An isoleucine sits between a proline and an aspartate in a loop of the target, a bacterial S-adenosylhomocysteine hydrolase, possibly represented here by a single domain. The binder is a 73-residue miniprotein. Every structure and outcome below is a computed prediction, and none comes from an assay.

Target sequence: MKKLQETLLFKMSSRIRRKRNDVLVRQDFLDLGGYDQVGRCLLRLVKEGTLIKIGQGIYVRATLSPIDARPSLPKSLNSLVLEALKKLDIPTGPTAMEIKYNAGNTTQVPTGRVIGVRKRVRRRIGFSGYSMRFEHAD

Starting binder: SESDEAELKELMRKTIQAPKEERRRYLLEFLSLARRAIARDGSEELRSKVRREFLQIKIQTDDDVPEPISLPQ

Here is the predicted structure of the unmutated complex.
């Protein structure tokens, strides 16, 4: 039992190192092990600092902070959530503010704290007490 | 120092609020000052504060920020 979990952990770690995308979902590993076994390994990888959990079943590959060498997001949370939504087959589009900014109709810079989505997002996605906000995009 | 900390906080604010084309420049200035401030002080309090500020940049912006240059251990 313990030996099989260490083998699964090794296989998952190897896959994480090889993947180009920073966002990983549980489905990315279900060919390697069962749902509960993969879940326990993901939790362990989060505790070890290899992954950061940003939502239910949504993880990102951690990078070392240039400041204190602790686990940190590899890129902006906005970019990571966009990758996650793509993996979840949730189409995105520009927010109303992004449309205005790109058209030159405002000088206010969009901050990326809201993501335009074309389908309902059913799970909370965020980090460190912050939840990404979503607005409908046509 | 308090001067470094105040400047770091301001650079964080500028990075978050700047036009997209300027965010990389402010982030690089933030990282440069952070490295120098840590080299002068090195306290865990300063490192923790700077780490939290860098995280706020990653949480509150929508651009891919350059991956940081590794700091000496």
């Amino acid at each position: 039992m313990k030996k099989l979990q260490e083998t699964l952990l090794f296989k998952m770690s190897s896959r994480i190192r090889r993947k180009r995308n920073d966002v990983l979902v549980r489905q990315d590993f279900l060919d390697l092990g069962g749902y509960d076994q993969v879940g326990r390994c993901l939790l362990r990888l989060v505790k070890e600092g290899t992954l950061i959990k940003i939502g239910q079943g949504i993880y990102v590959r951690a990078t070392l902070s240039p400041i204190d060498a602790r686990p940190s997001l590899p890129k902006s949370l906005n970019s990571l959530v966009l990758e996650a939504l793509k993996k979840l087959d949730i189409p995105t589009g520009p927010t109303a503010m992004e449309i205005k900014y790109n058209a030159g109709n405002t000088t206010q810079v969009p901050t990326g704290r809201v993501i335009g989505v074309r389908k309902r997002v059913r799970r909370r996605i965020g980090f460190s007490g912050y939840s990404m906000r979503f607005e409908h995009a046509d | 120092s308090e001067s470094d900390e105040a400047e770091l906080k301001e650079l964080m604010r500028k990075t978050i609020q700047a036009p997209k084309e300027e965010r990389r420049r402010y982030l690089l200035e933030f990282l440069s000052l952070a490295r120098r401030a840590i080299a002068r002080d090195g306290s865990e309090e300063l490192r923790s504060k700077v780490r939290r500020e860098f995280l706020q940049i990653k949480i509150q912006t929508d651009d891919d920020v350059p991956e940081p240059i590794s700091l000496p251990q």

The starting design is the initial running best, and it cannot be placed on the target with confidence. Each step makes substitutions in the running best and is compared with it.

Step 1. Binder loop residues P68 and L71 have no reliable contacts. Is the P68→V, L71→V variant better, worse or a tie?

Result: Worse, by prediction. Its placement is also uncertain, so contacts offer no explanation.

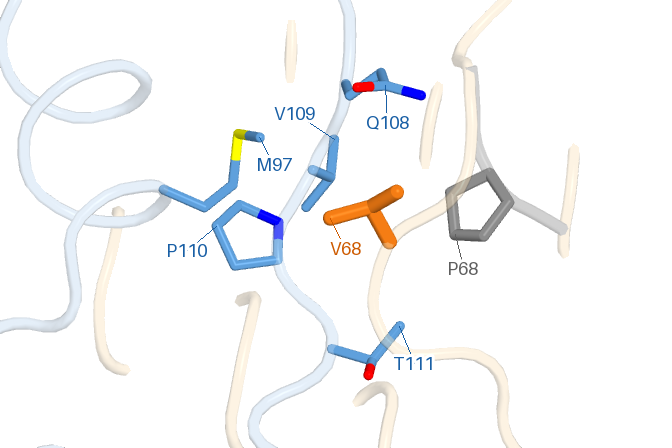
P68→V near target Q108, V109 and P110, with the old binder overlaid on the new pose; in close-ups the old side chain is gray, the new one orange and the target blue. Here and below, any dashes link polar atoms that lie close in one sampled model; the text counts only contacts that most of the models share.

Step 2. Loop residue P19 and helix 3 residue R51 have no established partners. How would P19→L with R51→K change engagement with the target?

Result: Predicted engagement weakens. The binder still has no settled position, and the cause is unclear.

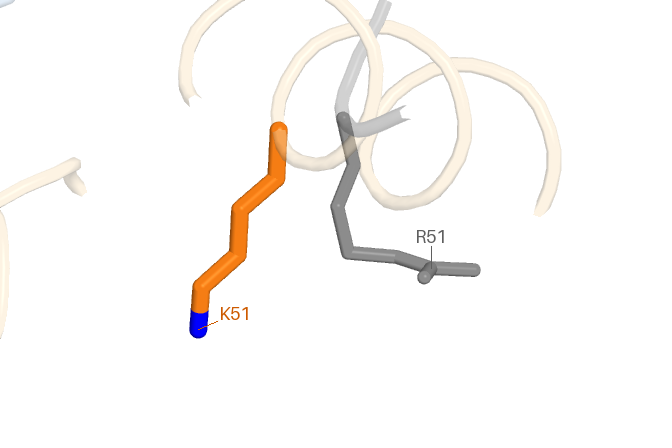
R51→K, overlaid on the new pose, with no target residue close enough to draw.

Step 3. F54 and K58 in helix 3 and I69 in a loop also lack dependable contacts. What do F54→V, K58→E and I69→V do to affinity?

Result: Nothing meaningful; predicted affinity holds steady. No trustworthy pose emerges.

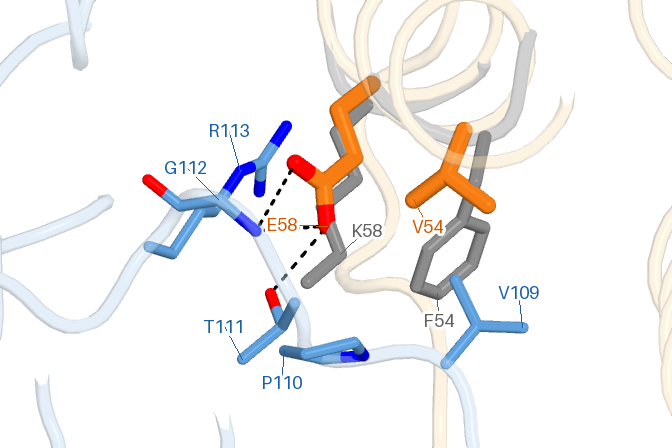
K58→E and F54→V, overlaid on the new pose near target V109 through R113.

Step 4. With P19 and R51 still lacking known partners, is binding preserved, improved or reduced following P19→R and R51→M?

Result: Predicted binding is about the same. Placement remains uncertain, and the starting design stays the running best.

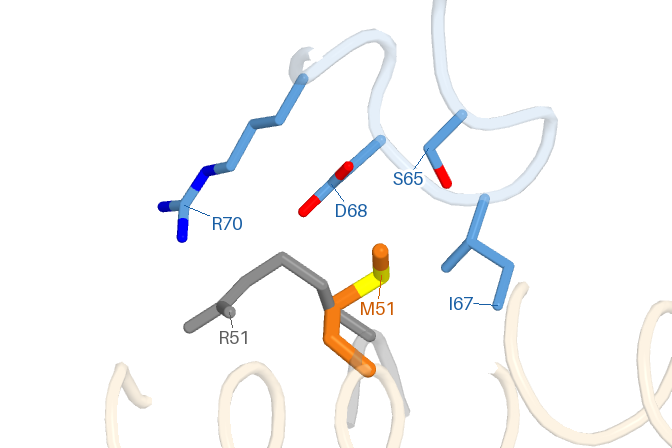
R51→M near target S65, I67, D68 and R70.

Step 5. K58 in helix 3 has no defined contact. Does K58→I alone come out better, worse or level?

Result: Far better in the prediction, and it becomes the running best. The binder now docks convincingly, with I58 against target L73 and a backbone-to-backbone hydrogen bond to target L77. A compact, nonpolar side chain probably suits this leucine-bearing surface better than a flexible, charged one.

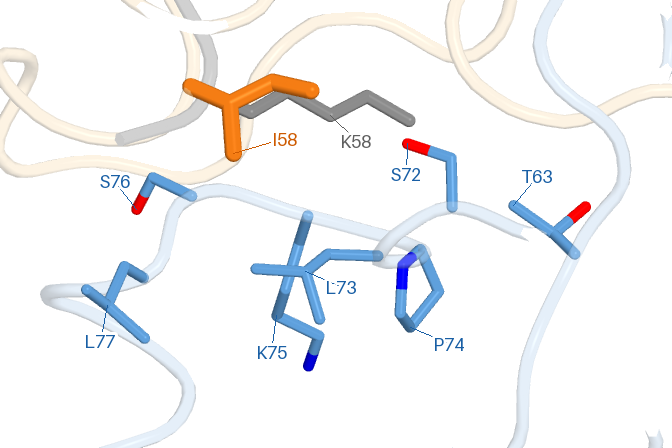
K58→I beside target L73, K75, S76 and L77.

Step 6. I38 in helix 2 grazes target I67, Q56 in helix 3 rests on and hydrogen-bonds to target Y130, and loop residue L71 lies against target P66. How would I38→E, Q56→Y and L71→Y change engagement?

Result: Modelled engagement weakens sharply, and the pose becomes unreliable. A charge near the isoleucine or either bulky ring could be responsible.

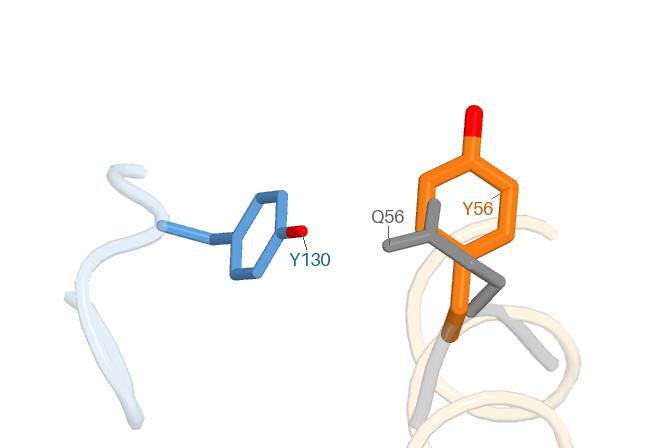
Q56→Y near target Y130, with the variant laid onto the earlier pose.

Step 7. L31 in helix 2 contacts target P66 and I67, E44 in helix 3 brushes target R70, and loop residue S70 has no regular partner. What do L31→V, E44→D and S70→G do to affinity?

Result: They greatly lower predicted affinity, leaving no credible pose. Valine may be too short to cover the target loop, though all three substitutions shorten a side chain.

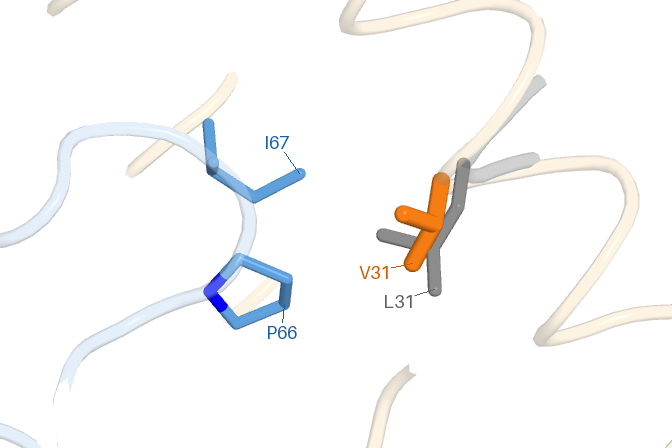
L31→V beside target P66 and I67.

Step 8. I58 contacts target L73 and L77, its neighbor I59 leans on target Y130, and P68 has no lasting contact. Is binding preserved, improved or reduced by I58→Y, I59→Y and P68→V?

Result: Reduced, as computed. The binder docks differently, with V68 on target Q108. Y59 touches target S76, L77 and Y130 and hydrogen-bonds to the backbone of T111 and R113, but Y58 has no steady partner. The new contacts apparently fail to make up for the original fit.

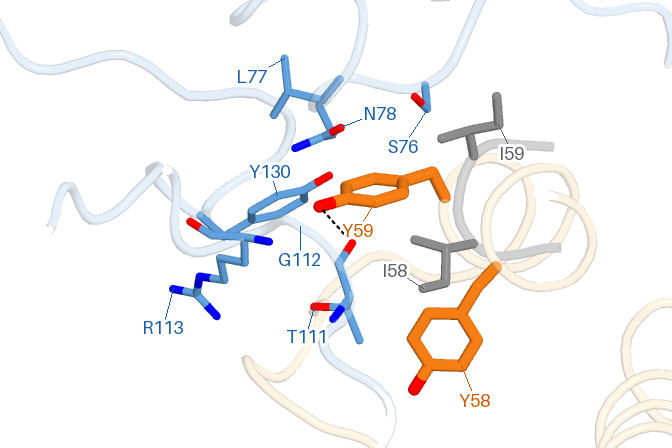
I59→Y and I58→Y, overlaid on the new pose near target S76, L77, T111, R113 and Y130.

Step 9. Neither E45 in helix 3 nor P68 touches the target consistently. Is E45→K with P68→V better, worse or a tie?

Result: Far worse by prediction, with no dependable placement. Lost contacts do not explain this, though the charge reversal or a looser loop might.

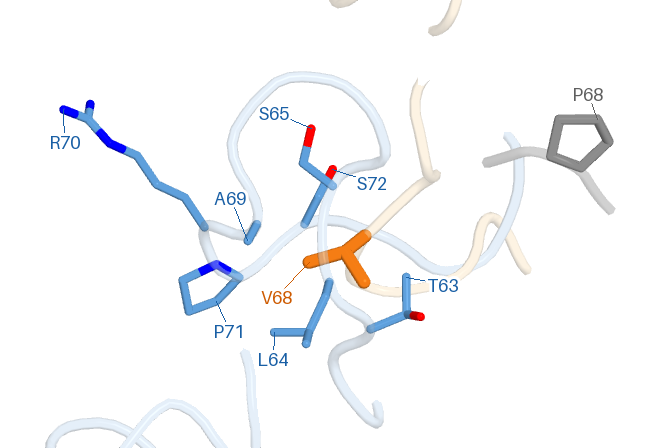
P68→V near target S65, R70 and P71, with the variant laid onto the earlier pose.

Step 10. R35 in helix 2 skims target P66, L55 in helix 3 sits against target F127, S128 and Y130, and S70 has no regular partner. How would R35→A, L55→E and S70→A change engagement?

Result: Predicted engagement is much weaker, and docking becomes uncertain. Burying a carboxylate against an aromatic patch is a plausible cause, although that substitution is not tested alone.

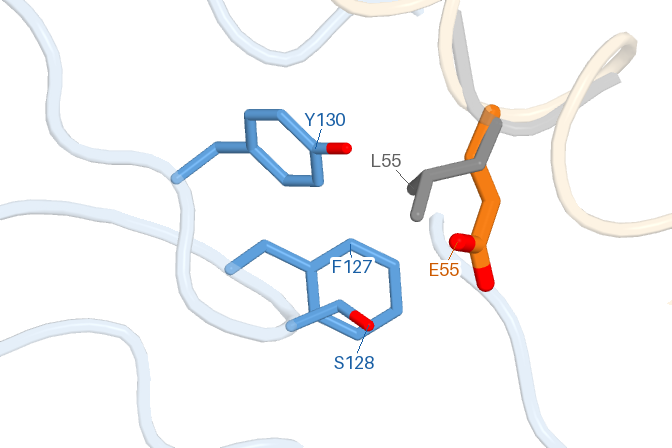
L55→E near target F127, S128 and Y130, with the variant laid onto the earlier pose.

Step 11. L31 and F54 both lie against target P66 and I67, while I59 touches target Y130. What do L31→I, F54→E and I59→Q do to affinity?

Result: They raise predicted affinity, and all three are carried forward. I31 keeps both contacts, E54 hydrogen-bonds to target S65 while touching I67, and Q59 meets target S76 and hydrogen-bonds to the L77 backbone.

The pose shifts, bringing binder F30, A34 and R35 onto target I67. It gives up the salt bridge from R51 to target D68, the hydrogen bond from Q56 to target Y130, and the contact of I58 with target L73. Fuller enclosure of I67 and the new hydrogen bonds probably outweigh these losses, but credit belongs to the set.

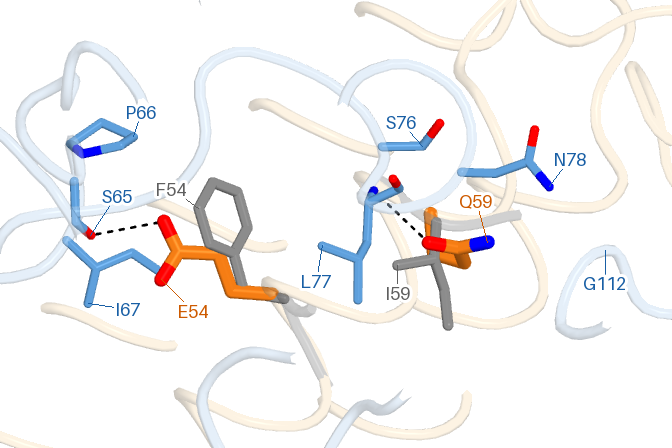
I59→Q and F54→E, overlaid on the new pose near target S65, I67, S76 and L77.

Step 12. L46 in helix 3 makes no sustained target contact. Does L46→M preserve, improve or reduce binding?

Result: Predicted binding is preserved, and the running best keeps leucine. M46 also stays off the target. Salt bridges appear from binder E44 to target R70 and from binder R47 to target D68, without evident benefit.

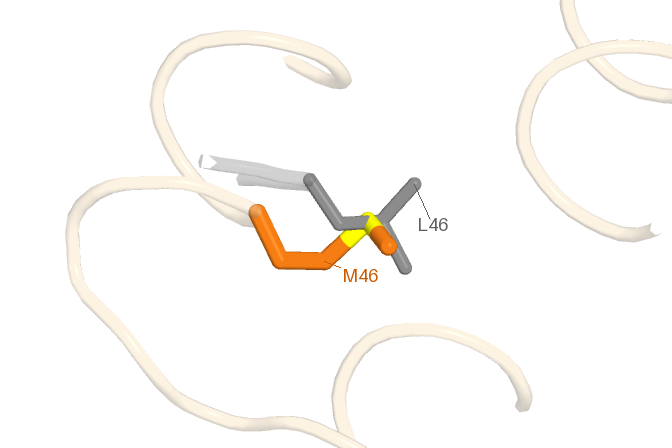
L46→M, with no target residue close enough to draw.

Step 13. I38 lightly touches target I67, and V50 in helix 3 sits against it. Is I38→L with V50→A better, worse or a tie?

Result: Far worse in the model, and the pose is no longer dependable. Alanine may leave a gap beside the isoleucine, though a contribution from L38 cannot be excluded.

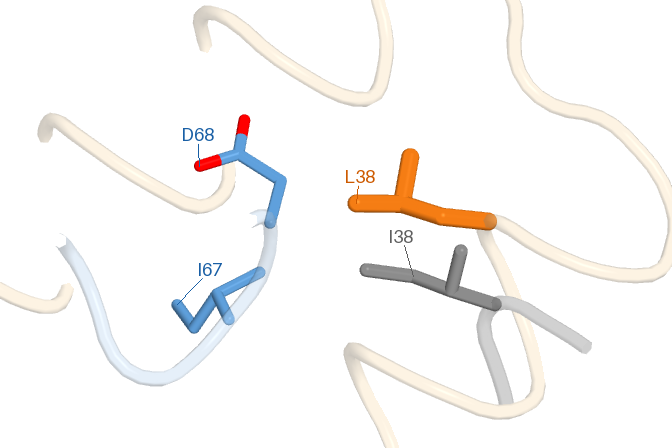
I38→L near target I67 and D68.

Step 14. In the current running best, P68 rests on target E98, Y101 and P110. How would P68→V alone change engagement?

Result: It weakens predicted engagement. The pose changes, and V68 meets target Q108 instead. Proline's rigid ring may hold the binder's loop in a useful shape, which would fit the poorer showing of every variant with valine here.

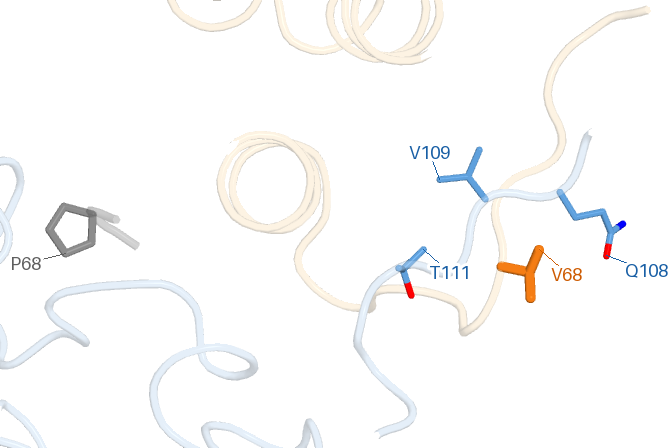
P68→V, overlaid on the new pose near target Q108, V109 and T111.

Step 15. Loop residue V65 touches target N78, while the terminal Q73 has no steady partner. What do V65→R and Q73→M do to affinity?

Result: They raise predicted affinity, and both join the running best. R65 keeps the contact with target N78 and adds a hydrogen bond, while M73 stays unengaged. Binder R51 gains a hydrogen bond to target S72 and binder I69 reaches target E98, as L55 leaves target Y130 and P68 leaves E98. Arginine's reach and hydrogen-bond donors offer the likelier explanation, though the pair is never separated.

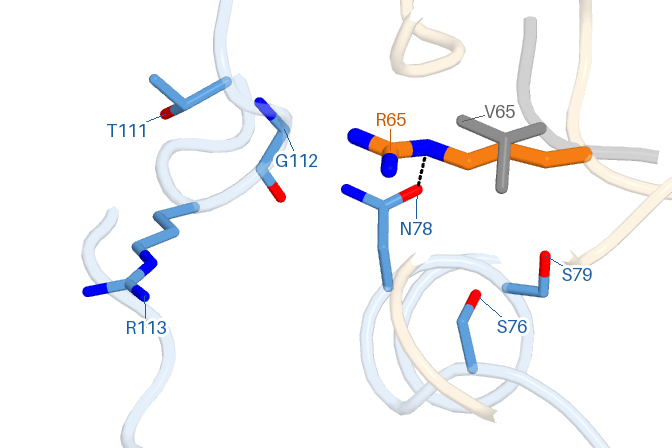
V65→R near target S76, N78 and S79.

Step 16. I31 contacts target P66 and I67, V50 contacts target I67, and loop residue D62 hydrogen-bonds to target S76 and S79. Is binding preserved, improved or reduced following I31→F, V50→W and D62→E?

Result: Greatly reduced, by prediction. F31 and E62 keep their predecessors' contacts, but W50 only grazes target I67. Binder F30 loses I67 as I38 gains it, and binder R51 leaves target R70 as E44 forms a salt bridge there. The large rings may distort the fit around the isoleucine.

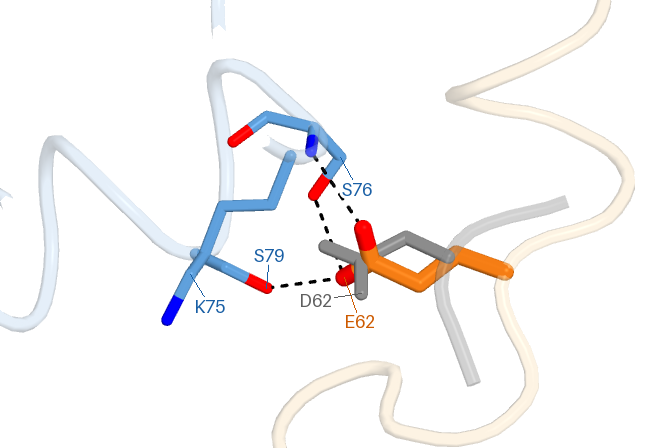
D62→E beside target K75, S76 and S79.

Step 17. E2 in helix 1 has no stable contact, and the binder's loop residue P66 lies on target L82. Is E2→K with P66→Q better, worse or a tie?

Result: Far worse, as modelled. The binder docks differently, with K2 still unengaged and Q66 just brushing target R113. Losing proline's stiffness and nonpolar contact is a likely cause, though the charge reversal may also matter.

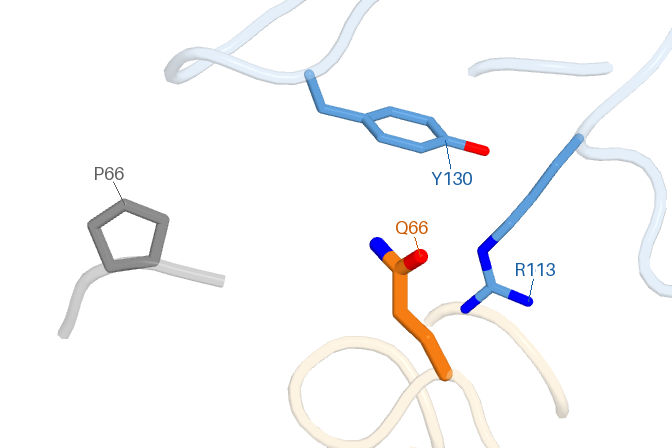
P66→Q, overlaid on the new pose near target R113 and Y130.

Step 18. R51 lies against the like-charged target R70 and hydrogen-bonds to target S72 and the P71 backbone. L55 touches target F127, and D62 bonds to target S76 and S79. How would R51→E, L55→K and D62→N change engagement?

Result: Predicted engagement falls steeply, and no reliable pose remains. Any relief of repulsion is apparently outweighed: glutamate cannot donate arginine's hydrogen bonds, lysine brings charge to an aromatic surface, and asparagine accepts hydrogen bonds less strongly than aspartate.

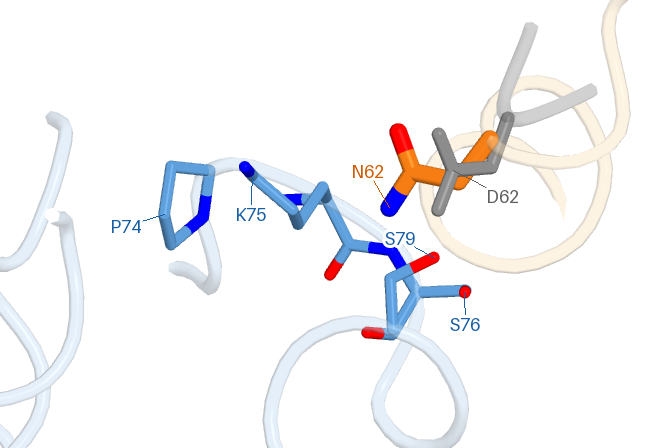
D62→N near target K75, S76 and S79, with the variant laid onto the earlier pose.

The overall best is the step 15 design, carrying L31→I, F54→E, K58→I, I59→Q, V65→R and Q73→M. It is predicted to bind far better than the start, with a confidently modelled interface.

Final binder: SESDEAELKELMRKTIQAPKEERRRYLLEFISLARRAIARDGSEELRSKVRREELQIIQQTDDDRPEPISLPM

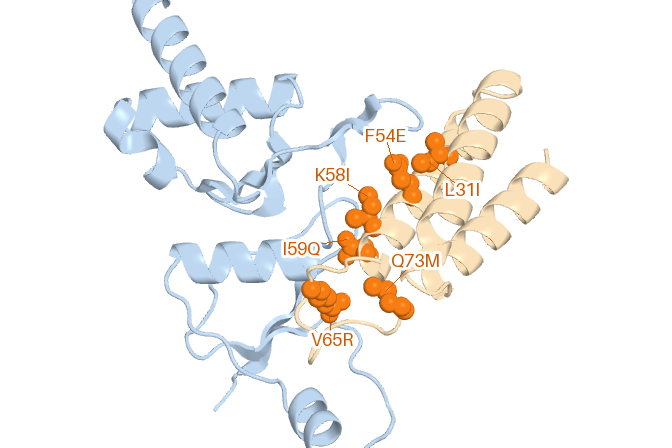
The final complex, with the target pale blue, the binder pale orange and side chains that differ from the start as orange spheres.

What does this target want from a binder?

The predictions favor a snug, largely nonpolar cradle for target I67, formed by binder F30, I31, A34, R35 and V50, with E54 at the rim bonding to target S65. They favor isoleucine at binder position 58, the one gain traced to a single substitution, which ends up against target K75. Leucine at 55 supplies a nonpolar partner for target F127.

Along the target's polar stretch, the favored design offers hydrogen bonds: R51 to target P71 and S72, Q59 to target L77, D62 to target S76 and S79, and R65 to target N78. Its tail keeps prolines at 66 and 68, with P66, I69 and L71 resting on target L82, E98 and T111, respectively.

The predictions disfavor valine at binder position 68. With less certainty, because these substitutions come in groups, they also disfavor smaller or much bulkier side chains at 31 and 50, either charge at 55, tyrosine at 58, glutamine at 66, and glutamate at 51 together with asparagine at 62.